# Edits to an antibody Fv against a bacterial PilZ domain-containing protein

A loop phenylalanine stood out on the target, a bacterial PilZ domain-containing protein: both the heavy chain (HC) and light chain (LC) of the starting Fv closed around it. All structures and binding outcomes here were computed, not measured.

Target sequence: MENRRFQRMKINQMSVDISDGNGFFSGEITDVSRFGLKLDSIPLKLDDRAKHLSIVVSGRGKNFKMKARPRWTQKQTYSKNLGVEILNAPFGWTEFVMDFEPKKKDVWGTIAL

Starting Fv: VH: QVQLQESGPGLVKPSETLSLTCTVSGFELDLYNWHWVRQAPGKGLEWLGVIDFEGNAKYNTPFTSRLTISVDTSKNQFSLKLSSVTAADTAVYYCARAYFMAFDHWGQGTLVTVSS VL: EIVLTQSPDFQSVTPKEKVTITCRASQSISYFLHWYQQKPDQSPKLLIKHASELHSGIPSRFSGSGSGTDFTLTINSLEAEDAATYYCQQTYQYPWTFGQGTKLEIK

In silico complex, binder last:
């Protein structure tokens, strides 16, 4: 797999509904990029080793359906954070995310997908 | 192993519709976005458009009135139709997969000649 | 539409030498620029993605740099098999566009 360093931008007022193929779960999004999402407050039961997840991102007047691949997890006592790679960025996702990207700056953090 | 393969007629008459199909193996179509690119003989690469698994498409500006890209997930295929062709549409046509916005897999290309 | 202008259009190069090819965008495209190699009668092949990330399986003599409007593809110690046409591509916004290409020949 390729190592990547991509800009992630913090975001609020967005939620996520996720299926791992066996169950349905809800959570929050804290960071977005053209290529990935950082998800928060994800139930521990969600299968973070699934080949792919079906995700609906909702908020800010937008609704995006996508397929994603889990890349990393960070477990907490009652929930987990989950980094996912977007596989099939839906129509308009890139344009939506562009509104949060720094203009003319080359600012990169070390953020896993 | 991932393969993309273009198929369709190699010769099309002016004013008719050019029709091509890309057959994808090794991936499910609903996991990625799929593109068409062409290259006129001796010329550079030209992006034509993209389609997602729900059938939403975007087209390059010169082609918005003539180009239709469609998807058939049951056959793991996506297709291109270009209407009202002229000699300027003679090109090698490629299908491609975008992964992280880069074309990491290409079909072998198929030459379509527009001639009377 | 974002126009990508490559320089030079054509270059004849001695093996083992360093080659640089430039791509200039008509507006800032951040890092959303990719490089492809195309040999005669073949499909394009991805070399560099997101300005500087070497694609899997590509020899380390290839590298990319730049951001914003000015980008460079570098081939350190050119080999005979590197004779090809090279294209840059932006994916910052639709429509996606390619540069006009740079043809490299070996002396």
């Amino acid at each position: 797999m390729e190592n990547r360093r991509f800009q992630r931008m913090k975001i609020n007022q967005m939620s996520v509904d996720i299926s791992d193929g066996n169950g349905f779960f809800s959570g929050e999004i804290t960071d977005v990029s053209r290529f990935g999402l950082k998800l928060d407050s994800i139930p521990l039961k969600l299968d973070d080793r699934a080949k792919h997840l079906s995700i609906v991102v909702s908020g800010r007047g937008k609704n995006f359906k996508m397929k994603a691949r889990p890349r990393w997890t960070q477990k907490q006592t009652y929930s987990k954070n989950l980094g996912v790679e977007i596989l099939n960025a839906p129509f308009g996702w890139t344009e939506f995310v562009m509104d949060f990207e720094p203009k003319k700056k080359d600012v990169w953090g070390t953020i896993a997908l | 192993q991932v393969q993309l393969q273009e198929s369709g007629p190699g010769l099309v008459k002016p004013s008719e519709t050019l029709s091509l199909t890309c057959t994808v193996s090794g991936f499910e179509l609903d996991l990625y976005n799929w593109h068409w690119v062409r290259q006129a003989p001796g010329k550079g690469l030209e992006w034509l458009g993209v389609i997602d698994f729900e059938g939403n498409a975007k087209y390059n500006t010169p082609f918005t009135s003539r180009l239709t890209i469609s998807v058939d997930t049951s056959k793991n295929q996506f297709s291109l139709k270009l209407s009202s062709v002229t000699a300027a549409d003679t090109a090698v046509y490629y299908c491609a997969r975008a992964y992280f916005m880069a074309f990491d897999h290409w079909g072998q290309g198929t030459l379509v000649t527009v001639s009377s | 539409e974002i126009v990508l202008t490559q320089s030079p259009d054509f270059q004849s190069v001695t093996p083992k030498e360093k080659v640089t090819i430039t791509c200039r965008a008509s507006q800032s495209i951040s890092y959303f620029l990719h490089w492809y190699q195309q040999k005669p009668d073949q499909s394009p092949k991805l070399l560099i993605k997101h300005a500087s990330e070497l694609h899997s399986g590509i020899p380390s003599r290839f590298s990319g740099s730049g951001s914003g409007t000015d980008f460079t593809l570098t081939i350190n110690s050119l080999e005979a098999e590197d004779a090809a046409t090279y294209y840059c591509q932006q994916t910052y916004q639709y429509p996606w566009t390619f540069g006009q290409g740079t043809k490299l020949e070996i002396k």

Numbering is sequential along each chain. Binder residues carry HC or LC, and unprefixed residues belong to the target.

That phenylalanine, Phe35, lay against HC Phe100, HC Met101, LC Phe32 and LC His50. Neighbouring Arg34 hydrogen-bonded to the CDR-L3 backbone, while CDR-H1 covered a patch including His52, Lys67, Leu87 and Asn88. The starting Fv served as the first lead.

## Candidate 1: LC p.Tyr31Ile

The LC p.Tyr31Ile variant was built from the current lead and was predicted to bind neither more strongly nor more weakly. In CDR-L1, the tyrosine had rested against Trp108, whereas isoleucine met Phe6. One hydrophobic contact plausibly compensated for the other. The edit was not kept.

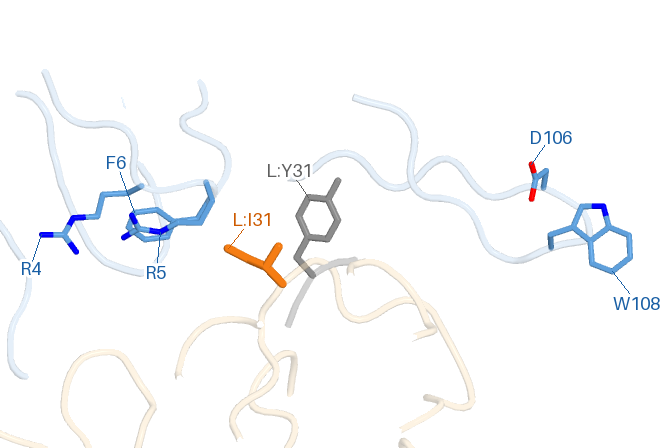
LC p.Tyr31Ile beside Phe6 and Trp108, with the old side chain gray, the new one orange and target residues blue. Only one of the repeated predictions is pictured each time, with dashes for its possible hydrogen bonds; some don't hold up in repeat predictions, and the text doesn't count them.

## Candidate 2: HC p.Lys58Met

Applied to the current lead, HC p.Lys58Met disfavored predicted binding and was dropped. This CDR-H2 lysine had leaned on Phe91 and formed a salt bridge with Glu95. Methionine could not supply that charge, but the variant was not reliably placed on the target, so the cause remained uncertain.

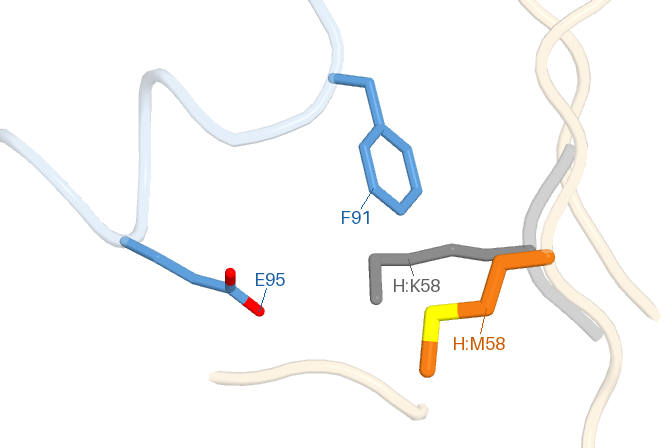
HC p.Lys58Met, overlaid on the earlier design's pose, near Phe91 and Glu95.

## Candidate 3: HC p.Tyr32Val and LC p.Ser56Phe

When HC p.Tyr32Val and LC p.Ser56Phe were introduced, predicted binding weakened sharply. HC Tyr32 had hydrogen-bonded to Arg69 and touched Leu87, while LC Ser56 in CDR-L2 had no consistent partner. Losing the tyrosine's reach was a possible cause, but the edits were not separated and no dependable complex emerged. Both were discarded.

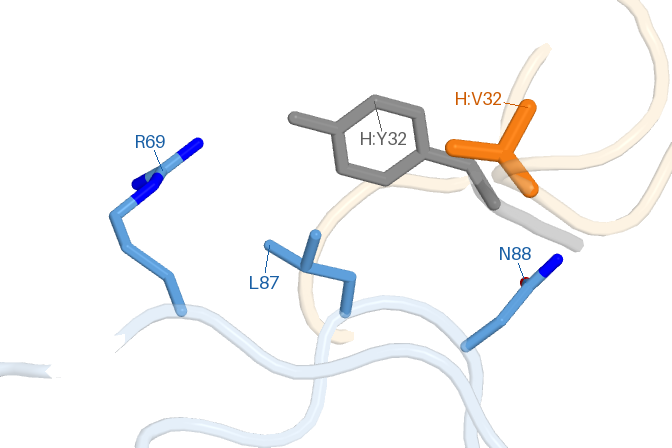
HC p.Tyr32Val with Arg69, Leu87 and Asn88.

## Candidate 4: HC p.Asn33Asp and HC p.Phe100Gln

The variant carrying HC p.Asn33Asp and HC p.Phe100Gln was predicted to bind about as well as the current lead. HC Asn33 had contacted Asn88 and hydrogen-bonded to the Ala89 backbone; aspartate only grazed them. In CDR-H3, HC Phe100 had nestled among Arg4, Phe6, Phe35, Glu85 and Leu113. Glutamine still met Phe35 and added a hydrogen bond to Glu85. Gains and losses may have cancelled, and neither edit was retained.

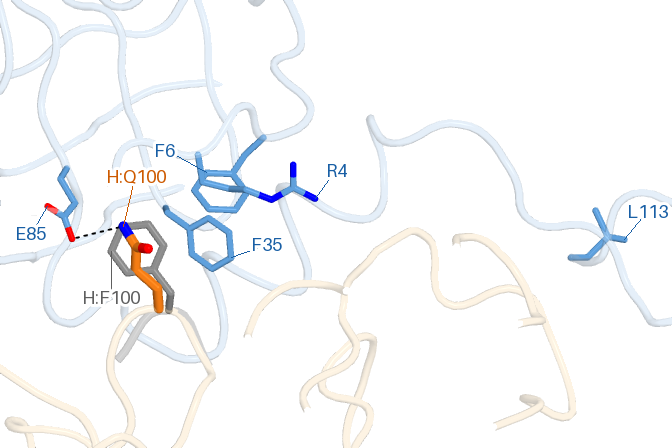
HC p.Phe100Gln among Arg4, Phe6, Phe35, Glu85 and Leu113.

## Candidate 5: HC p.Phe100Gln and LC p.Phe32Tyr

Together, HC p.Phe100Gln and LC p.Phe32Tyr favored predicted binding, and this candidate became the current lead. Glutamine again touched Phe35 and hydrogen-bonded to Glu85. LC Tyr32 preserved the ring's contacts with Arg34 and Phe35 while adding hydrogen bonds to Arg34 and Glu101. Elsewhere, HC Tyr32 lost its bond to Arg69. Polar groups seemed to suit the charged surroundings of Phe35, although neither edit could be credited alone.

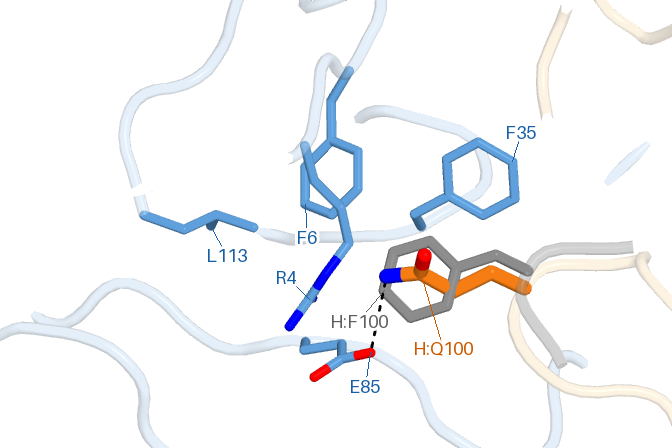
HC p.Phe100Gln with Phe6, Phe35 and Glu85.

## Candidate 6: HC p.Leu31Phe and LC p.Tyr31Met

With HC p.Leu31Phe and LC p.Tyr31Met introduced, modelled binding weakened. HC Phe31 kept leucine's contacts with His52 and Lys67. LC Met31 reached Phe6, giving up Trp108 and the hydrogen bond that tyrosine now made to the Gln7 backbone. HC Phe53 gained contact with Lys65, while HC Asn33 lost Asn88, perhaps because the bulkier ring shifted CDR-H1. The pair was set aside.

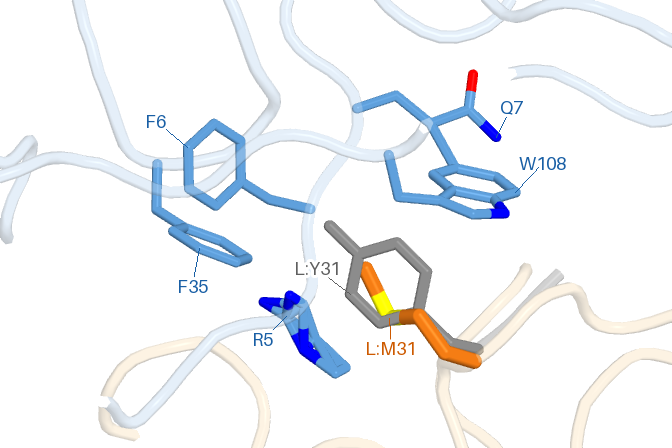
LC p.Tyr31Met near Phe6, Gln7 and Trp108.

## Candidate 7: HC p.Leu31Asn and LC p.Tyr31Arg

Built from the current lead, the HC p.Leu31Asn and LC p.Tyr31Arg variant was predicted to be a far weaker binder and was rejected. Its position on the target was uncertain. Asparagine may have covered His52 and Lys67 poorly, and arginine, replacing the tyrosine by Gln7 and Trp108, may have been repelled by the target's basic N-terminal stretch.

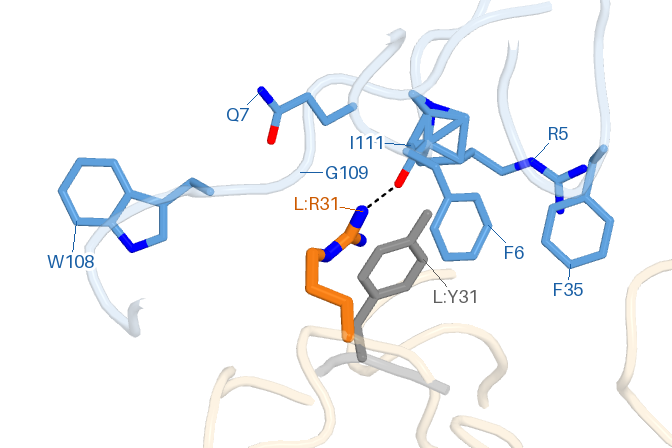
LC p.Tyr31Arg with Arg5, Phe6, Gln7 and Trp108.

## Candidate 8: HC p.Leu31His and HC p.Gln100Asn

Applied jointly, HC p.Leu31His and HC p.Gln100Asn strongly disfavored computed binding, leaving the lead unchanged. No trustworthy arrangement was obtained. Histidine put a polar ring where leucine had met His52 and Lys67, and asparagine, a methylene shorter than glutamine, may have fallen short of Glu85. Either could have contributed.

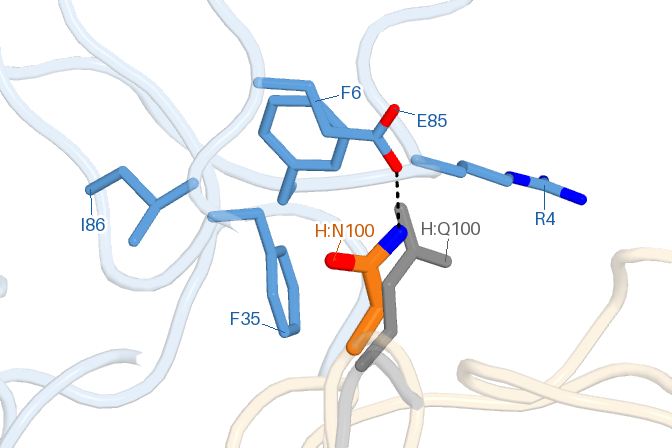
HC p.Gln100Asn near Phe35 and Glu85.

## Candidate 9: LC p.Tyr31Ile

When LC p.Tyr31Ile was introduced into the current lead, predicted binding stayed about the same. Isoleucine again touched Phe6, this time surrendering the Gln7 backbone bond as well as Trp108. Those tyrosine contacts therefore appeared replaceable. The lead kept its tyrosine.

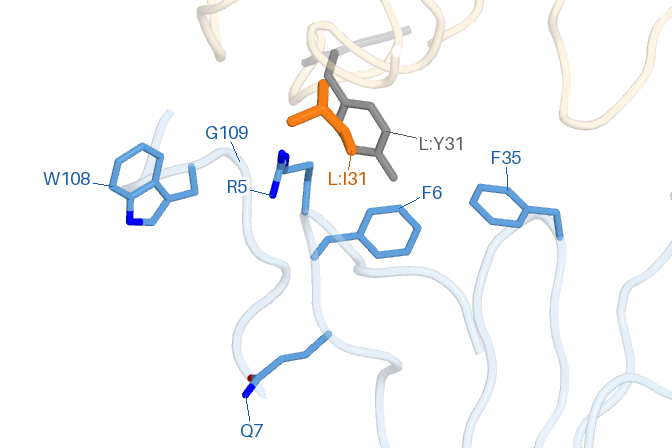
LC p.Tyr31Ile with Phe6, Gln7 and Trp108.

## Candidate 10: HC p.Asn33Ala and LC p.Tyr31Arg

The HC p.Asn33Ala and LC p.Tyr31Arg variant was computed to bind far more weakly than the current lead and was dropped. Alanine lacked the amide that had bonded to Ala89, and arginine again replaced the ring beside Trp108. Both candidates containing LC Arg31 had fared badly, which cast suspicion on it, but neither isolated it or gave a reliable structure.

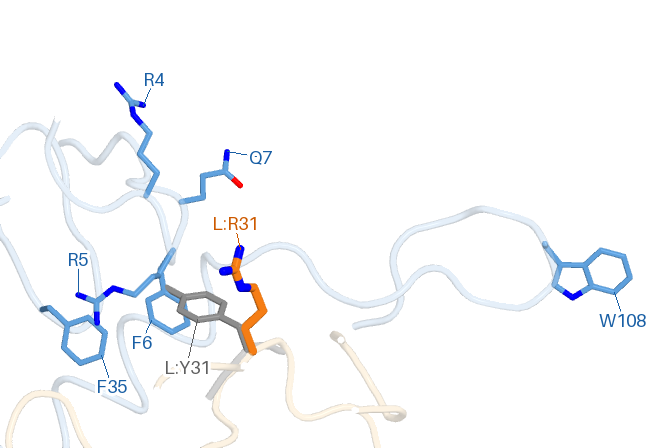
LC p.Tyr31Arg near Arg4, Arg5, Gln7 and Trp108.

## Candidate 11: HC p.Met101Asp

Applied to the current lead, HC p.Met101Asp favored predicted binding and was carried forward. This CDR-H3 methionine had touched Arg34, Phe35 and Thr94. Aspartate kept only Phe35, while HC Gln100 gained contact with Phe6. A smaller side chain may have let the loop settle, and negative charge may have suited nearby Arg34, although no salt bridge appeared.

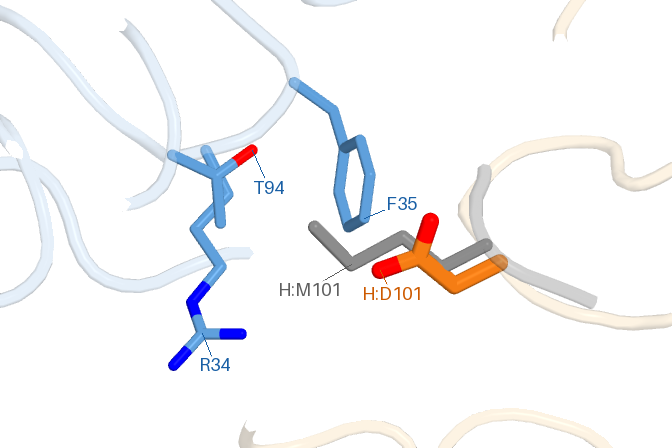
HC p.Met101Asp with Arg34, Phe35 and Thr94.

## Candidate 12: HC p.Leu31Pro

Once HC p.Leu31Pro was introduced, predicted binding weakened, so leucine stayed. Proline retained His52 and Lys67 and also reached Leu87. However, HC Asp30 lost its backbone hydrogen bond to Asn88, and HC Asn33 lost its bond to the Ala89 backbone. Proline's constrained geometry probably distorted CDR-H1, costing more than the extra packing returned.

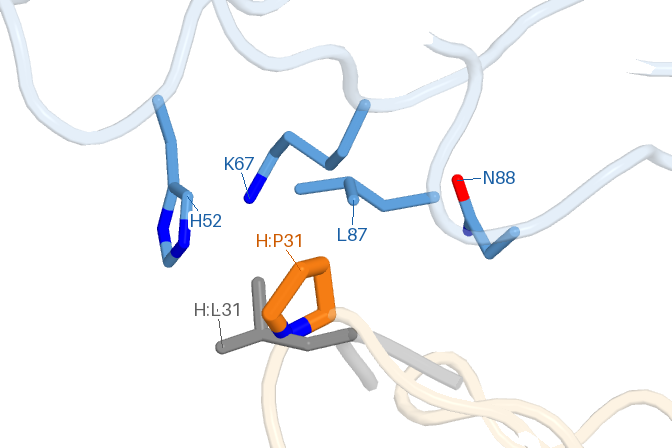
HC p.Leu31Pro among His52, Lys67, Leu87 and Asn88.

## Candidate 13: HC p.Lys58Leu and LC p.Tyr31Ile

The variant combining HC p.Lys58Leu and LC p.Tyr31Ile was predicted to be the stronger binder and became the current lead. HC Leu58 stayed against Phe91 without the Glu95 salt bridge. LC Tyr31 had by now been touching Phe6 and bonding to Gln7; isoleucine lay against Arg5 and Phe6. HC Glu54 gained a salt bridge with Lys65, and HC Asn56 left Phe91.

The isoleucine's neutrality in earlier leads pointed toward leucine, without isolating it here. Since methionine had fared worse at HC position 58, shape may have mattered more than charge.

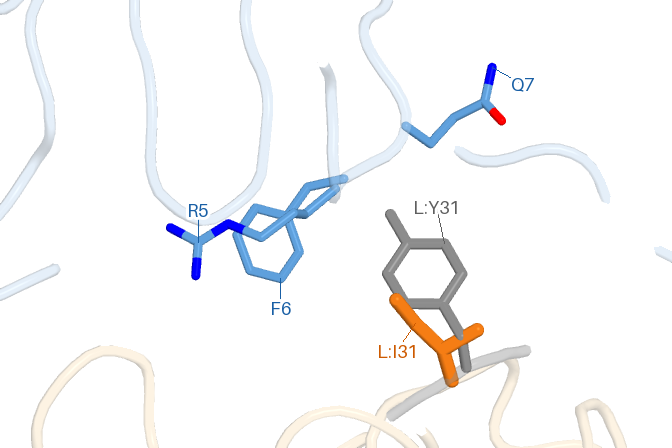
LC p.Tyr31Ile beside Arg5, Phe6 and Gln7.

## Candidate 14: HC p.Asp30Lys and HC p.Tyr32Thr

In the current lead, HC p.Asp30Lys and HC p.Tyr32Thr disfavored modelled binding, and neither was kept. HC Lys30 preserved the backbone bond to Asn88 but lost aspartate's salt bridge with Lys67. HC Thr32 exchanged ring packing against Leu87 for a hydrogen bond to that residue's backbone. Charge reversal and reduced coverage were both plausible costs.

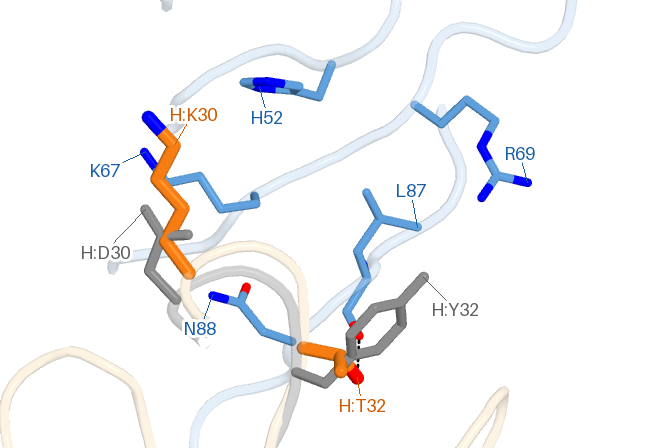
HC p.Asp30Lys and HC p.Tyr32Thr with Lys67, Leu87 and Asn88.

## Candidate 15: HC p.Leu31Met and HC p.Tyr32Gly

When HC p.Leu31Met and HC p.Tyr32Gly were introduced, predicted binding weakened, and the lead stood. Methionine kept His52 but traded Lys67 for Leu87. Glycine, lacking the ring that had covered Leu87, only brushed it and Asn88. HC Glu54 added packing against Lys65, while HC Gln100 lost a hydrogen bond to Arg5. A looser CDR-H1 may have been responsible.

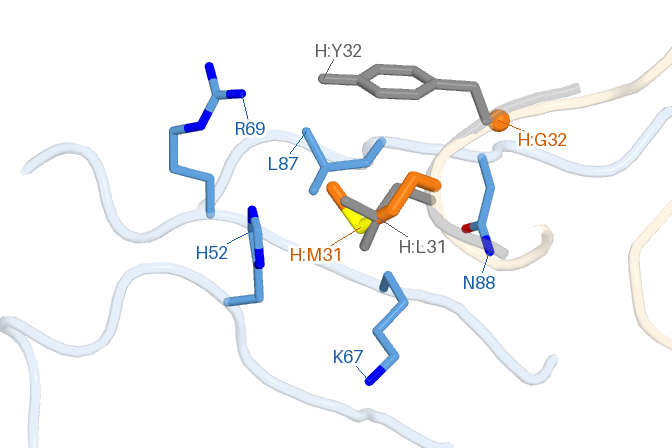
HC p.Leu31Met and HC p.Tyr32Gly with His52, Lys67, Leu87 and Asn88.

## The final design

Candidate 13 was the best overall, carrying HC p.Lys58Leu, HC p.Phe100Gln, HC p.Met101Asp, LC p.Tyr31Ile and LC p.Phe32Tyr. It was predicted to bind far better than the starting Fv, with a confidently modelled interface.

Final sequence: VH: QVQLQESGPGLVKPSETLSLTCTVSGFELDLYNWHWVRQAPGKGLEWLGVIDFEGNALYNTPFTSRLTISVDTSKNQFSLKLSSVTAADTAVYYCARAYQDAFDHWGQGTLVTVSS VL: EIVLTQSPDFQSVTPKEKVTITCRASQSISIYLHWYQQKPDQSPKLLIKHASELHSGIPSRFSGSGSGTDFTLTINSLEAEDAATYYCQQTYQYPWTFGQGTKLEIK

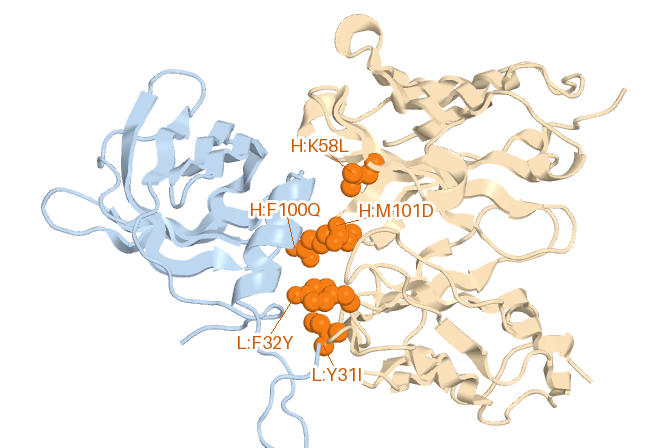
The final complex, with the target pale blue, the binder pale orange and side chains differing from the start as orange spheres.

## What the predictions favored

Around Phe35, the predictions favored side chains combining packing with polarity: HC Gln100 bonding to Arg5 and Glu85, compact HC Asp101 against the ring, and LC Tyr32 beside Phe6 and Arg34. Branched hydrophobic residues were favored as a pair, HC Leu58 on Phe91 and LC Ile31 on Arg5 and Phe6. Hydrogen bonds from HC Tyr99 to Glu85 and from the CDR-L3 backbone to Arg34 persisted but were never tested.

In CDR-H1, the preferred set was acidic HC Asp30 facing Lys67, aliphatic HC Leu31 against His52 and Lys67, aromatic HC Tyr32 over Leu87, and HC Asn33 bonding to Ala89.

The predictions argued directly against HC Pro31 and HC Met58. On evidence from paired edits only, they also discouraged other replacements of HC Leu31, positive charge at HC position 30 or LC position 31, and smaller side chains in place of HC Tyr32, HC Asn33 or HC Gln100.